The target is an ankyrin repeat domain-containing protein from Gammaproteobacteria, and the binder is a nanobody. Residues are numbered sequentially along each chain shown, not by an antibody scheme.

Target sequence: MADRHPPPPGSPSAELIHACVEGSLFGALQALRQGANPNAWRLNEGPALHSALAWPRIVEALLQAGAHPQERNHWCERPLEKLAADYQLSDDADERSRLEQTALLLLRLGGNPHRGSPFWNTPSLKAAMPHVVATVEAEQRAVHLEHAWAARGSVSAKRARL

Starting nanobody: QVQLVETGGGLVQTGGSLRLSCKASGRTSSIDLMGWFRQAPGKERDFVAKILWSDGSTTYADSVKGRFTISRDNASNMVYLLMNNLKPEDTAVYYCAARSIIPRPPGGLYAKNYWGQGTQVTVSS

Computed backbone of the complex, before any changes:
């Protein structure tokens, strides 16, 4: 994994990183509107996405703007692996709930819940929040079953027209 | 706010030993983990070893188990990596790393990470 340099102070990308750290959705959206790089790197932390994990609406904005959902940070952690570590550190119920919401977003984009951080020796996401992982796995099974039914006959989308 | 300085790298022959040192300075009271990574030419940085600050428990990469030992000196904020029975594949820049745990308003915890500058270890055949 190549190290990346932080953006210049005062740039839109630097403002985006600041907003991700502070949890300012307005600041993140404004920085993105001004041309901030959604894949900008924070010094000693990695991509902006890794700093935003406790803020699901900022994560969603980053992803919609083109943030890479599986890039490794300086610690070789993918976002979902760092998220699992952050969840286990958190003792705040509201923060834990926000982290679960972000986990749903990242899992639905194909994040792997079975690997933990190799550096921080943290359990995988599946171990840390098995209920969230089970929810997405159930969703994926239902979609697979719908595709199997579509291959045999009428698709569920046709019943919505009726 | 945390500075990490590695020392002890150098050139050593296969089968030799080196001890790397890492001094943490600045706002060190919030450090909960320290460890070592390495980066060989043309490769990604790999985990080597870590030590939990609270109880001293250690974890090693499989490739170094039994050969490398991580330890700490609480009084000096030093972390060491004793590397025995070195092999050419251990040739890399070795980086000290630390994690600080900081309160996050309005509630919760934030992990802030630090790297050292790296020290070169070269193992000759």
């Amino acid at each position: 994994m190549a190290d990346r340099h932080p953006p210049p102070p005062g740039s839109p990308s630097a403002e985006l990183i600041h907003a991700c750290v502070e949890g300012s959705l307005f600041g993140a959206l404004q920085a993105l509107r001004q041309g901030a790089n959604p894949n900008a790197w924070r010094l000693n932390e990695g991509p902006a996405l890794h700093s935003a994990l406790a803020w699901p609406r900022i994560v969603e904005a980053l992803l919609q703007a083109g943030a890479h959902p599986q890039e490794r940070n300086h610690w070789c952690e993918r976002p979902l692996e760092k998220l699992a570590a952050d969840y286990q550190l958190s003792d705040d119920a509201d923060e834990r709930s926000r982290l679960e919401q972000t986990a749903l977003l990242l899992l639905r984009l194909g994040g792997n819940p079975h690997r933990g951080s190799p550096f921080w020796n943290t359990p995988s996401l599946k171990a840390a929040m098995p209920h969230v992982v089970a929810t997405v796995e159930a969703e994926q099974r239902a979609v697979h079953l719908e595709h199997a039914w579509a291959a045999r006959g009428s698709v569920s989308a046709k019943r919505a027209r009726l | 706010q945390v500075q990490l300085v590695e020392t002890g790298g150098g050139l050593v022959q296969t089968g030799g030993s080196l001890r790397l040192s890492c001094k943490a300075s600045g706002r060190t009271s919030s450090i909960d983990l320290m460890g070592w990574f390495r980066q060989a030419p043309g490769k990604e940085r790999d985990f080597v070893a870590k030590i939990l600050w609270s109880d001293g428990s250690t974890t090693y990469a499989d490739s170094v188990k039994g050969r490398f030992t991580i330890s700490r000196d609480n009084a000096s904020n030093m972390v060491y990596l004793l590397m025995n029975n070195l092999k050419p594949e251990d040739t890399a820049v070795y980086y000290c790393a630390a994690r600080s745990i900081i309160p996050r308003p309005p509630g919760g915890l934030y992990a802030k990470n630090y790297w050292g500058q790296g020290t070169q270890v070269t193992v000759s055949s």

The structures here, and every statement about binding, were computed; nothing was measured.

## Trial 1: K112I + Y114L

Against the target, K112I + Y114L makes for a worse binder than the starting design, by prediction. Both positions lie late in CDR3. In the reference, the binder's Lys112 sat close to the target's Arg42, two positive charges near each other, while Tyr114 only grazed the target's Trp75. Ile112 removed the like charge but found no lasting contact of its own, and Leu114 grazed Trp75 much as before. The contacts do not explain the loss, since an apparently unfavorable pairing had gone. The starting design remained the reference.

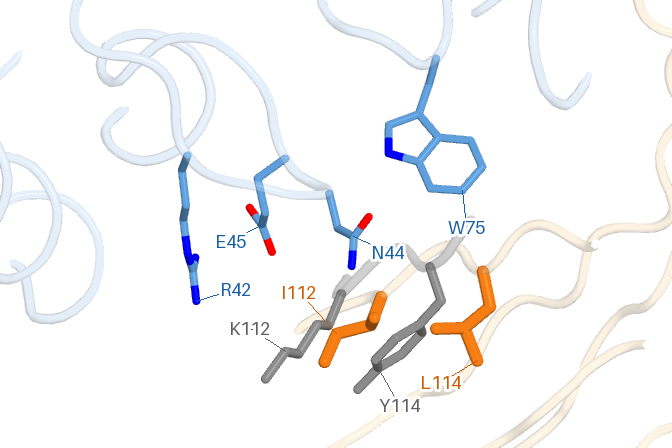
Close-up of K112I and Y114L, with the old side chains in gray, the new ones in orange and the target's Arg42, Asn44, Glu45 and Trp75 in blue. These views use one predicted model apiece and draw its polar contacts as dashes; the text goes by what most predictions agree on, which may be fewer bonds.

## Trial 2: P106M + G107T

The complex between the target and the P106M + G107T variant is predicted to bind less tightly than the reference. These neighbors sit in the middle of CDR3. The binder's Pro106 had lightly touched the target's Trp55, and Met106 lost that touch. Thr107 stayed at the edge of the target's Asp92 and Glu95, as Gly107 had. Elsewhere, the binder's Phe37 gained packing on the target's Cys76. Contacts this small leave the result largely unexplained, and the two changes cannot be separated. The starting design stayed in place.

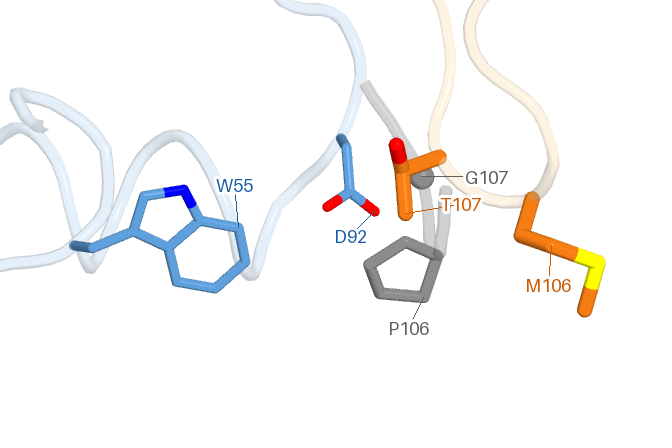
Close-up of P106M and G107T, with the target's Trp55 and Asp92.

## Trial 3: G108D + L109F

What was modeled in this case is G108D + L109F, and it appears to impair binding to the target severely. In the reference, the binder's Gly108 lay beside three acidic target residues, Asp91, Asp92 and Glu95, and the backbone of Leu109 hydrogen-bonded to Glu95. The variant gave no pose reliable enough to read new contacts from. One plausible reason is charge: Asp108 brings a negative side chain to an already negative part of the target. The larger, aromatic Phe109 may also have contributed. The reference did not change.

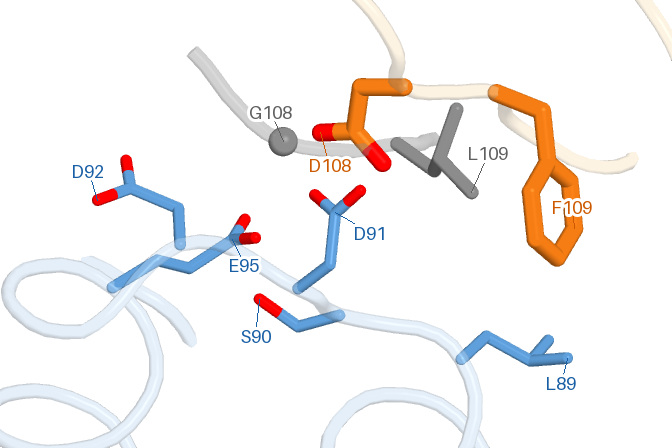
Close-up of G108D and L109F, with the target's Leu89, Ser90, Asp91, Asp92 and Glu95.

## Trial 4: G107K + A111V

Against the target, the G107K + A111V variant is predicted to perform worse than the reference. Lys107, in mid-CDR3, did pack on the target's Asp92, where Gly107 had made only slight contact with Asp92 and Glu95. Val111 shifted a faint touch from the target's Leu89 to its Glu45. The binder also gained packing from Phe37 on Cys76 and from Leu109 on Leu89. Against those gains, its Arg104 lost the salt bridge to the target's Glu95, which may be what cost the variant. The starting design was kept.

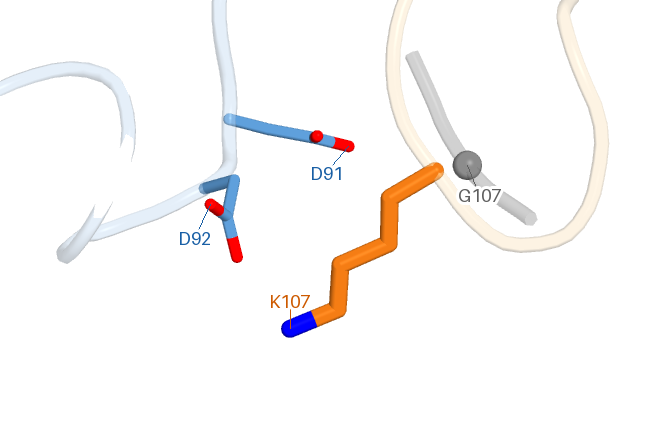
Close-up of G107K, with the old binder laid onto the new pose and the target's Asp91 and Asp92 shown.

## Trial 5: A97M + Y110L

Binding of the target by this binder after A97M + Y110L deteriorated sharply, according to the prediction. Ala97, at the start of CDR3, had packed on the target's Trp75 and Phe119. Tyr110, much later in the loop, had only a slight contact with the target's Arg42. No trustworthy pose emerged, so the new contacts are unknown. Methionine is much larger than alanine, and the space between those two aromatic residues may not admit it, though the pairing with Y110L leaves this open. The reference stood.

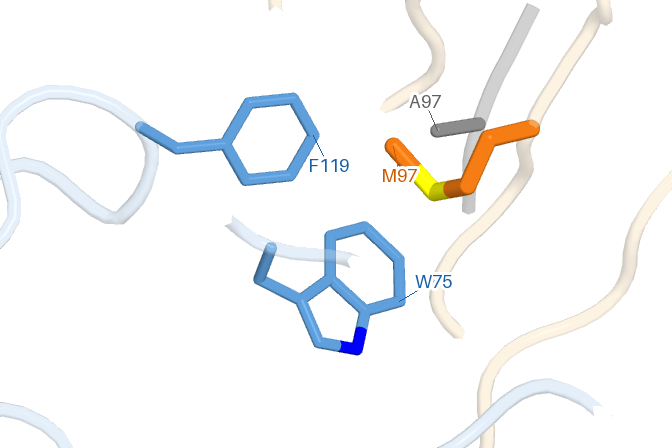
Close-up of A97M, with the target's Trp75 and Phe119.

## Trial 6: A98Y + R99Y + R104Q

The predicted effect of A98Y + R99Y + R104Q on binding is strongly negative. All three changes fall in CDR3. In the reference, the binder's Ala98 sat lightly against the target's Trp75 and Trp120, Arg99 packed on Trp120, and Arg104 formed a salt bridge with Glu95. The modeled complex was too uncertain to show what replaced them. Glutamine has no charge, so it cannot restore that salt bridge, but two added tyrosines make it impossible to assign the loss to one change. The starting design carried on as the reference.

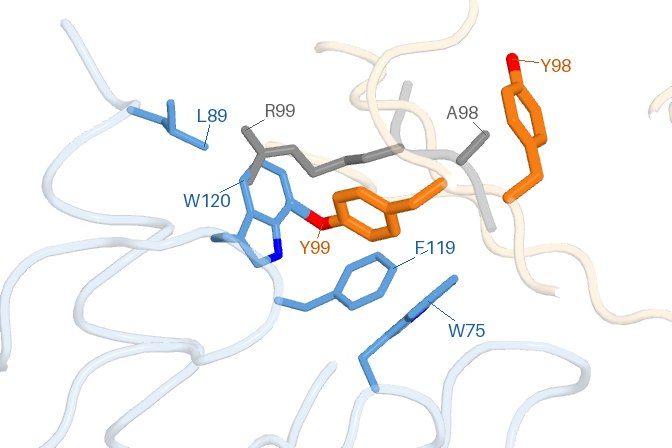
Close-up of A98Y and R99Y, with the target's Trp75, Leu89, Phe119 and Trp120.

## Trial 7: R104Q + K112Q

Against the target, R104Q + K112Q makes for a worse binder, again by prediction. Both changes replace a positive CDR3 side chain with a neutral one. Arg104 had been paired with the target's Glu95, while Lys112 had sat near the like-charged Arg42. With no dependable pose, the new contacts cannot be described. Losing the charge at position 104 is a reasonable suspect, because glutamine cannot form a salt bridge with Glu95. The variant was set aside.

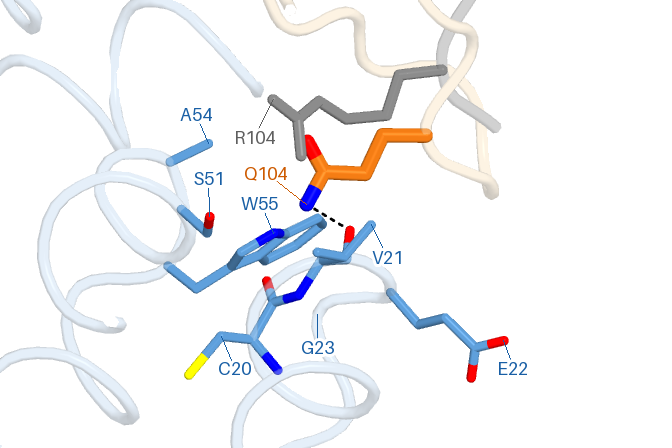
Close-up of R104Q, with the target's Cys20, Val21, Glu22, Gly23, Ser51, Ala54 and Trp55.

## Trial 8: R104K + P105T + N113Y

The complex between the target and the R104K + P105T + N113Y variant is expected to bind less tightly than the reference. In the reference, the binder's Arg104 bridged to the target's Glu95, Pro105 had no steady contact, and Asn113, near the end of CDR3, packed on the target's Trp75 and Trp120. The variant's pose was not certain enough to compare. Lys104 keeps the positive charge, so loss of charge cannot be the reason here, and the contacts offer no other. The starting design was still the one to beat.

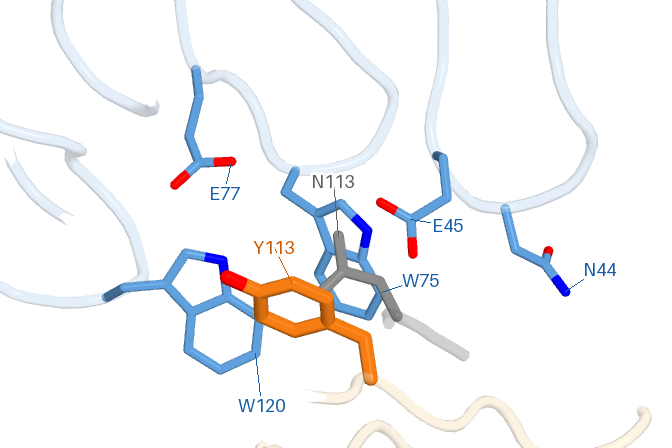
Close-up of N113Y, with the target's Asn44, Glu45, Trp75, Glu77 and Trp120.

## Trial 9: L33N + I101L

What was modeled in this case is L33N + I101L, and it appears to enhance binding to the target. Leu33, in CDR1, had packed on the target's Trp120; Asn33 instead lightly touched Phe119. In CDR3, Leu101 packed on the target's Leu89 just as Ile101 had. The whole pose shifted. The binder's Phe37 gained packing on Cys76, its Glu44 exchanged a salt bridge with the target's Arg72 for one with Arg4, and the backbone of its Leu109 now hydrogen-bonded to the backbone of Leu89. That added backbone bond may have helped, but neither change can be credited alone. This variant became the new reference.

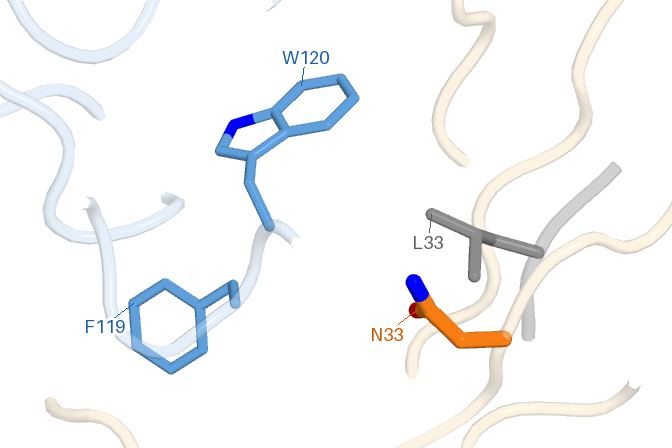
Close-up of L33N, with the target's Phe119 and Trp120.

## Trial 10: L109R + N113P

Against the target, the L109R + N113P variant is predicted to perform about on par with the reference. Both changes are in CDR3. Leu109 had packed on the target's Leu89 as well as bonding to it backbone to backbone. Arg109 gave up the packing but kept the bond. Pro113 packed on the target's Trp75, as Asn113 had. The retained contacts probably account for the similar result. With no gain to show, the variant was not carried forward.

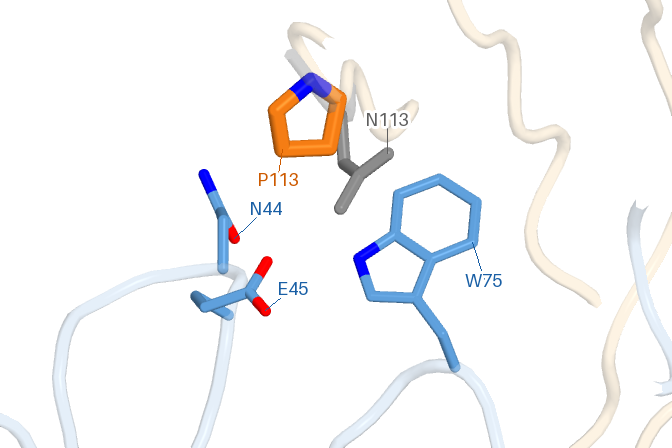
Close-up of N113P, with the target's Asn44, Glu45 and Trp75.

## Trial 11: S54R + R99I + N113K

Binding of the target by this binder after S54R + R99I + N113K improved, as computed. In CDR3, Arg99 had packed on the target's Trp120; Ile99 packed on both Phe119 and Trp120. Lys113 kept the packing on Trp75 that Asn113 had made and added salt bridges with the target's Glu45 and Glu77. Position 54, in CDR2, had no steady contact before or after. The new opposite-charge pairs at Lys113 are a likely source of the gain, though the three changes were never separated. This variant took over as the reference.

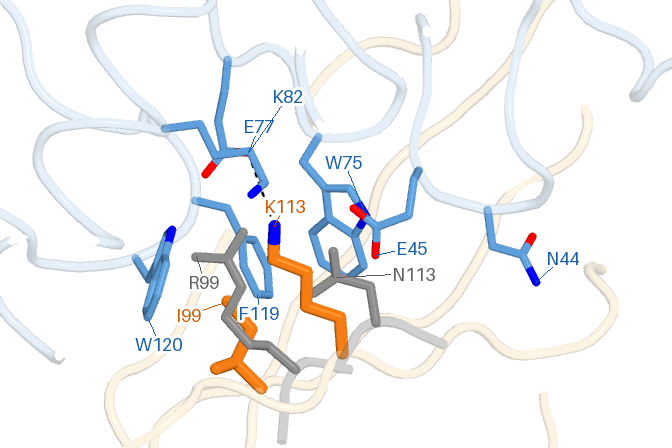
Close-up of R99I and N113K, with the target's Asn44, Glu45, Trp75, Glu77, Lys82, Phe119 and Trp120.

## Trial 12: G108T + Y114F

The predicted effect of G108T + Y114F on binding is negative. In the reference, the backbone of the binder's Gly108 hydrogen-bonded to the target's Asp91. Thr108 still had a hydrogen bond to Asp91 and also packed on Ser90. At the end of CDR3, Phe114 grazed the target's Trp75 exactly as Tyr114 had. On contacts alone this looks no poorer than before, so the decline is unexplained. The reference was unchanged.

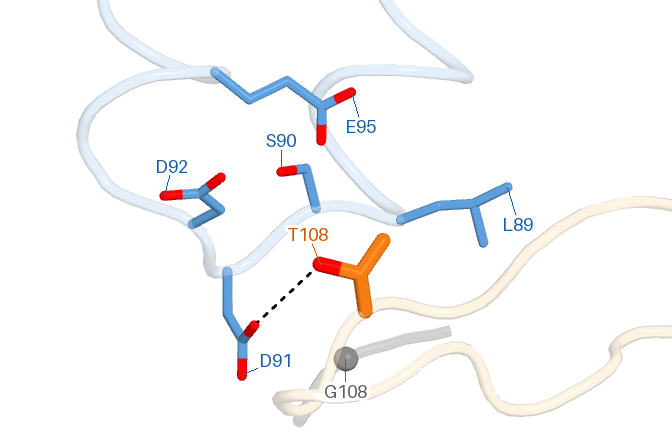
Close-up of G108T, with the target's Leu89, Ser90, Asp91, Asp92 and Glu95.

## Trial 13: M34R + I99N

Against the target, M34R + I99N makes for a worse binder in the model. In CDR1, Arg34 touched the target's Phe119 as slightly as Met34 had. In CDR3, Asn99 still packed on Trp120 but lost Phe119. Around them, the binder's Glu44 moved its salt bridge from Arg4 to Arg72, Arg45 packed on Cys76, and Lys50 gained packing on Pro118 while losing its side-chain hydrogen bond to the backbone of Phe119. Phe37 also came off Trp75. Polar asparagine is probably a poorer match than isoleucine for an aromatic surface. The reference held.

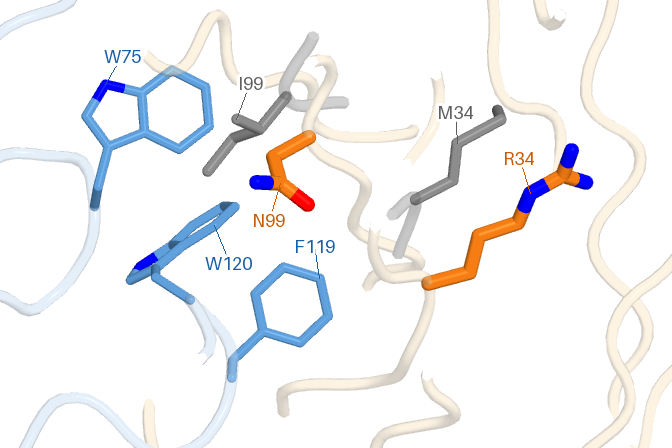
Close-up of M34R and I99N, with the target's Trp75, Phe119 and Trp120.

## Trial 14: G107R + G108V

The complex between the target and the G107R + G108V variant is predicted to bind less tightly than the reference. Arg107 made much more contact than Gly107, which had only brushed Asp91: it packed on the target's Asp86 and Leu89 and formed salt bridges with Asp86 and Glu95. Val108 packed on Asp91 but lost the backbone hydrogen bond made by Gly108. The binder also lost Arg104's salt bridge with Glu95, Leu101's packing on Leu89 and Leu109's backbone bond to Leu89. Those combined losses may have outweighed the new charge pairs. The variant was dropped.

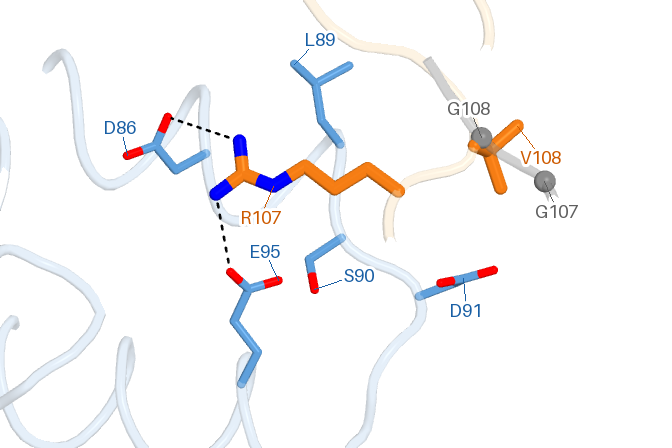
Close-up of G107R and G108V, with the old binder laid onto the new pose and the target's Asp86, Leu89, Ser90, Asp91 and Glu95 shown.

## Trial 15: N33Q + G107A + G108N

What was modeled in this case is N33Q + G107A + G108N, and it appears to impair binding to the target badly. In the reference, the side chain of the binder's Asn33 hydrogen-bonded to the backbone of Phe119 and packed on that residue. Gly107 brushed Asp91, and the backbone of Gly108 bonded to it. The variant had no pose clear enough to say which contacts survived. Glutamine is longer than asparagine and may not fit the same place, but any of the three changes could be responsible. The reference stayed.

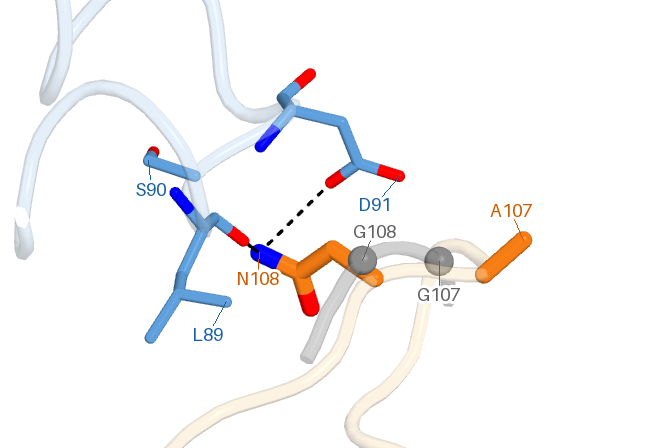
Close-up of G107A and G108N, with the target's Leu89, Ser90 and Asp91.

## Trial 16: L52R + A97I

Against the target, the L52R + A97I variant is predicted to perform much worse than the reference. Leu52, in CDR2, had packed on the target's Asn121, and Ala97, in CDR3, on Trp75 and Phe119. Again the model reached no pose worth interpreting. Isoleucine is bulkier than alanine, so crowding at position 97 is possible, but the large, charged Arg52 is an equally open explanation. The reference was retained.

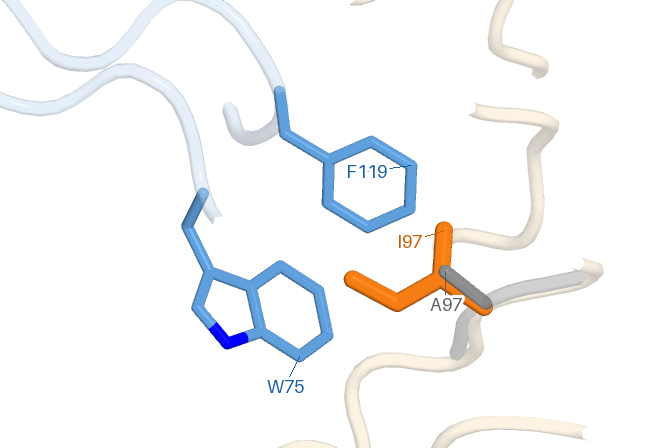
Close-up of A97I, with the variant laid onto the earlier design's pose and the target's Trp75 and Phe119 shown.

## Trial 17: I99T + R104E

Binding of the target by this binder after I99T + R104E deteriorated greatly, the model suggests. Thr99 kept the contacts with Phe119 and Trp120 and added Trp75. At position 104, however, the salt bridge to the target's Glu95 vanished, and Glu104 made no steady contact. The binder's Leu101 also lost its packing on Leu89. Reversing the charge opposite Glu95 would be expected to replace attraction with repulsion, which probably weighed heavily. The reference was not displaced.

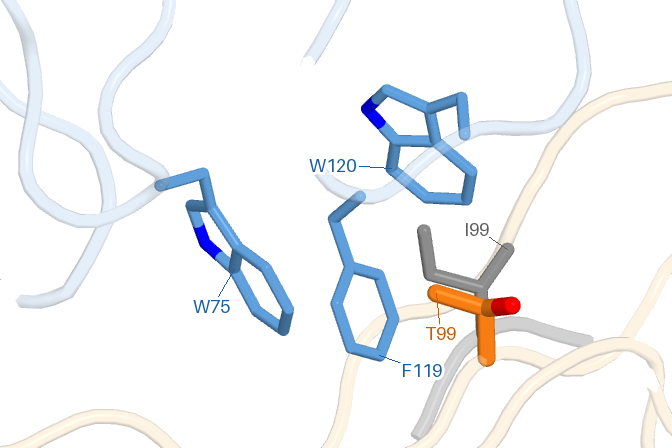
Close-up of I99T, with the target's Trp75, Phe119 and Trp120.

## Trial 18: S30D + Y110L

The predicted effect of S30D + Y110L on binding is positive. Position 30, in CDR1, had no steady contact with the target as serine and none as aspartate. In CDR3, Tyr110 had only skimmed the target's Leu89, and Leu110 lost even that. The contacts therefore do not explain the gain, and either change, or both, could be behind it. This variant became the reference.

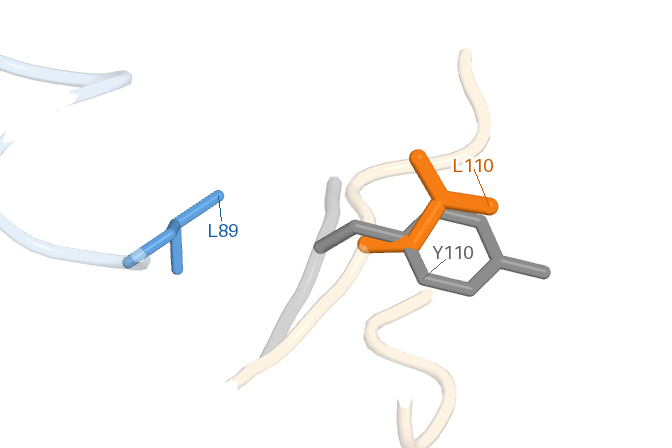
Close-up of Y110L, with the target's Leu89.

## The best design

The S30D + Y110L variant is the overall best. It also carries L33N, I101L, S54R, R99I and N113K, and is predicted to bind far better than the starting design. Confidence in its modeled interface is moderate.

Best design: QVQLVETGGGLVQTGGSLRLSCKASGRTSDIDNMGWFRQAPGKERDFVAKILWRDGSTTYADSVKGRFTISRDNASNMVYLLMNNLKPEDTAVYYCAAISLIPRPPGGLLAKKYWGQGTQVTVSS

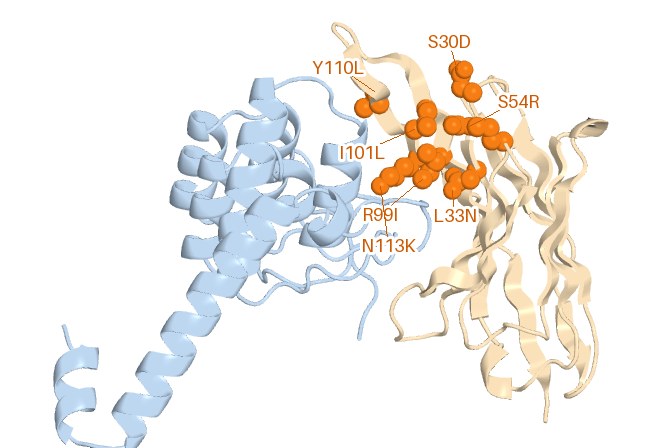
The whole final complex, with the target in pale blue, the binder in pale orange and the side chains that differ from the start as orange spheres.

## What this target wants from a binder

The predictions favor a binder that covers the target's aromatic patch, Trp75, Phe119 and Trp120, and places positive charge by its acidic residues.

On the patch, they favor a small alanine at position 97; both larger replacements came with severe predicted losses, though each had a partner change. Position 99 seems to suit isoleucine, as variants with tyrosine, asparagine or threonine there all did worse, again in company. Asn33 can hydrogen-bond to the backbone of Phe119, and the variant with the longer glutamine fared badly.

For charge, Arg104 opposite Glu95 is the most consistent theme. Variants with glutamine, lysine or glutamate there all lost ground, so a positive charge alone may not be enough. Lys113 adds a partner for Glu77 while packing on Trp75.

Gly107 and Gly108 are best left alone: every variant that replaced either was predicted to be worse, even when new contacts appeared. An extra negative charge beside Asp91, Asp92 and Glu95 looks especially risky. Leu109 offers packing on Leu89, but the variant with arginine there held level by keeping the backbone bond.

Phe37, Phe47, Lys50 and Trp115 also line the modeled interface, but they were never changed, so their importance is untested. Contact counting has limits too: Asp30, Arg54 and Leu110 arrived in improved variants without touching the target steadily.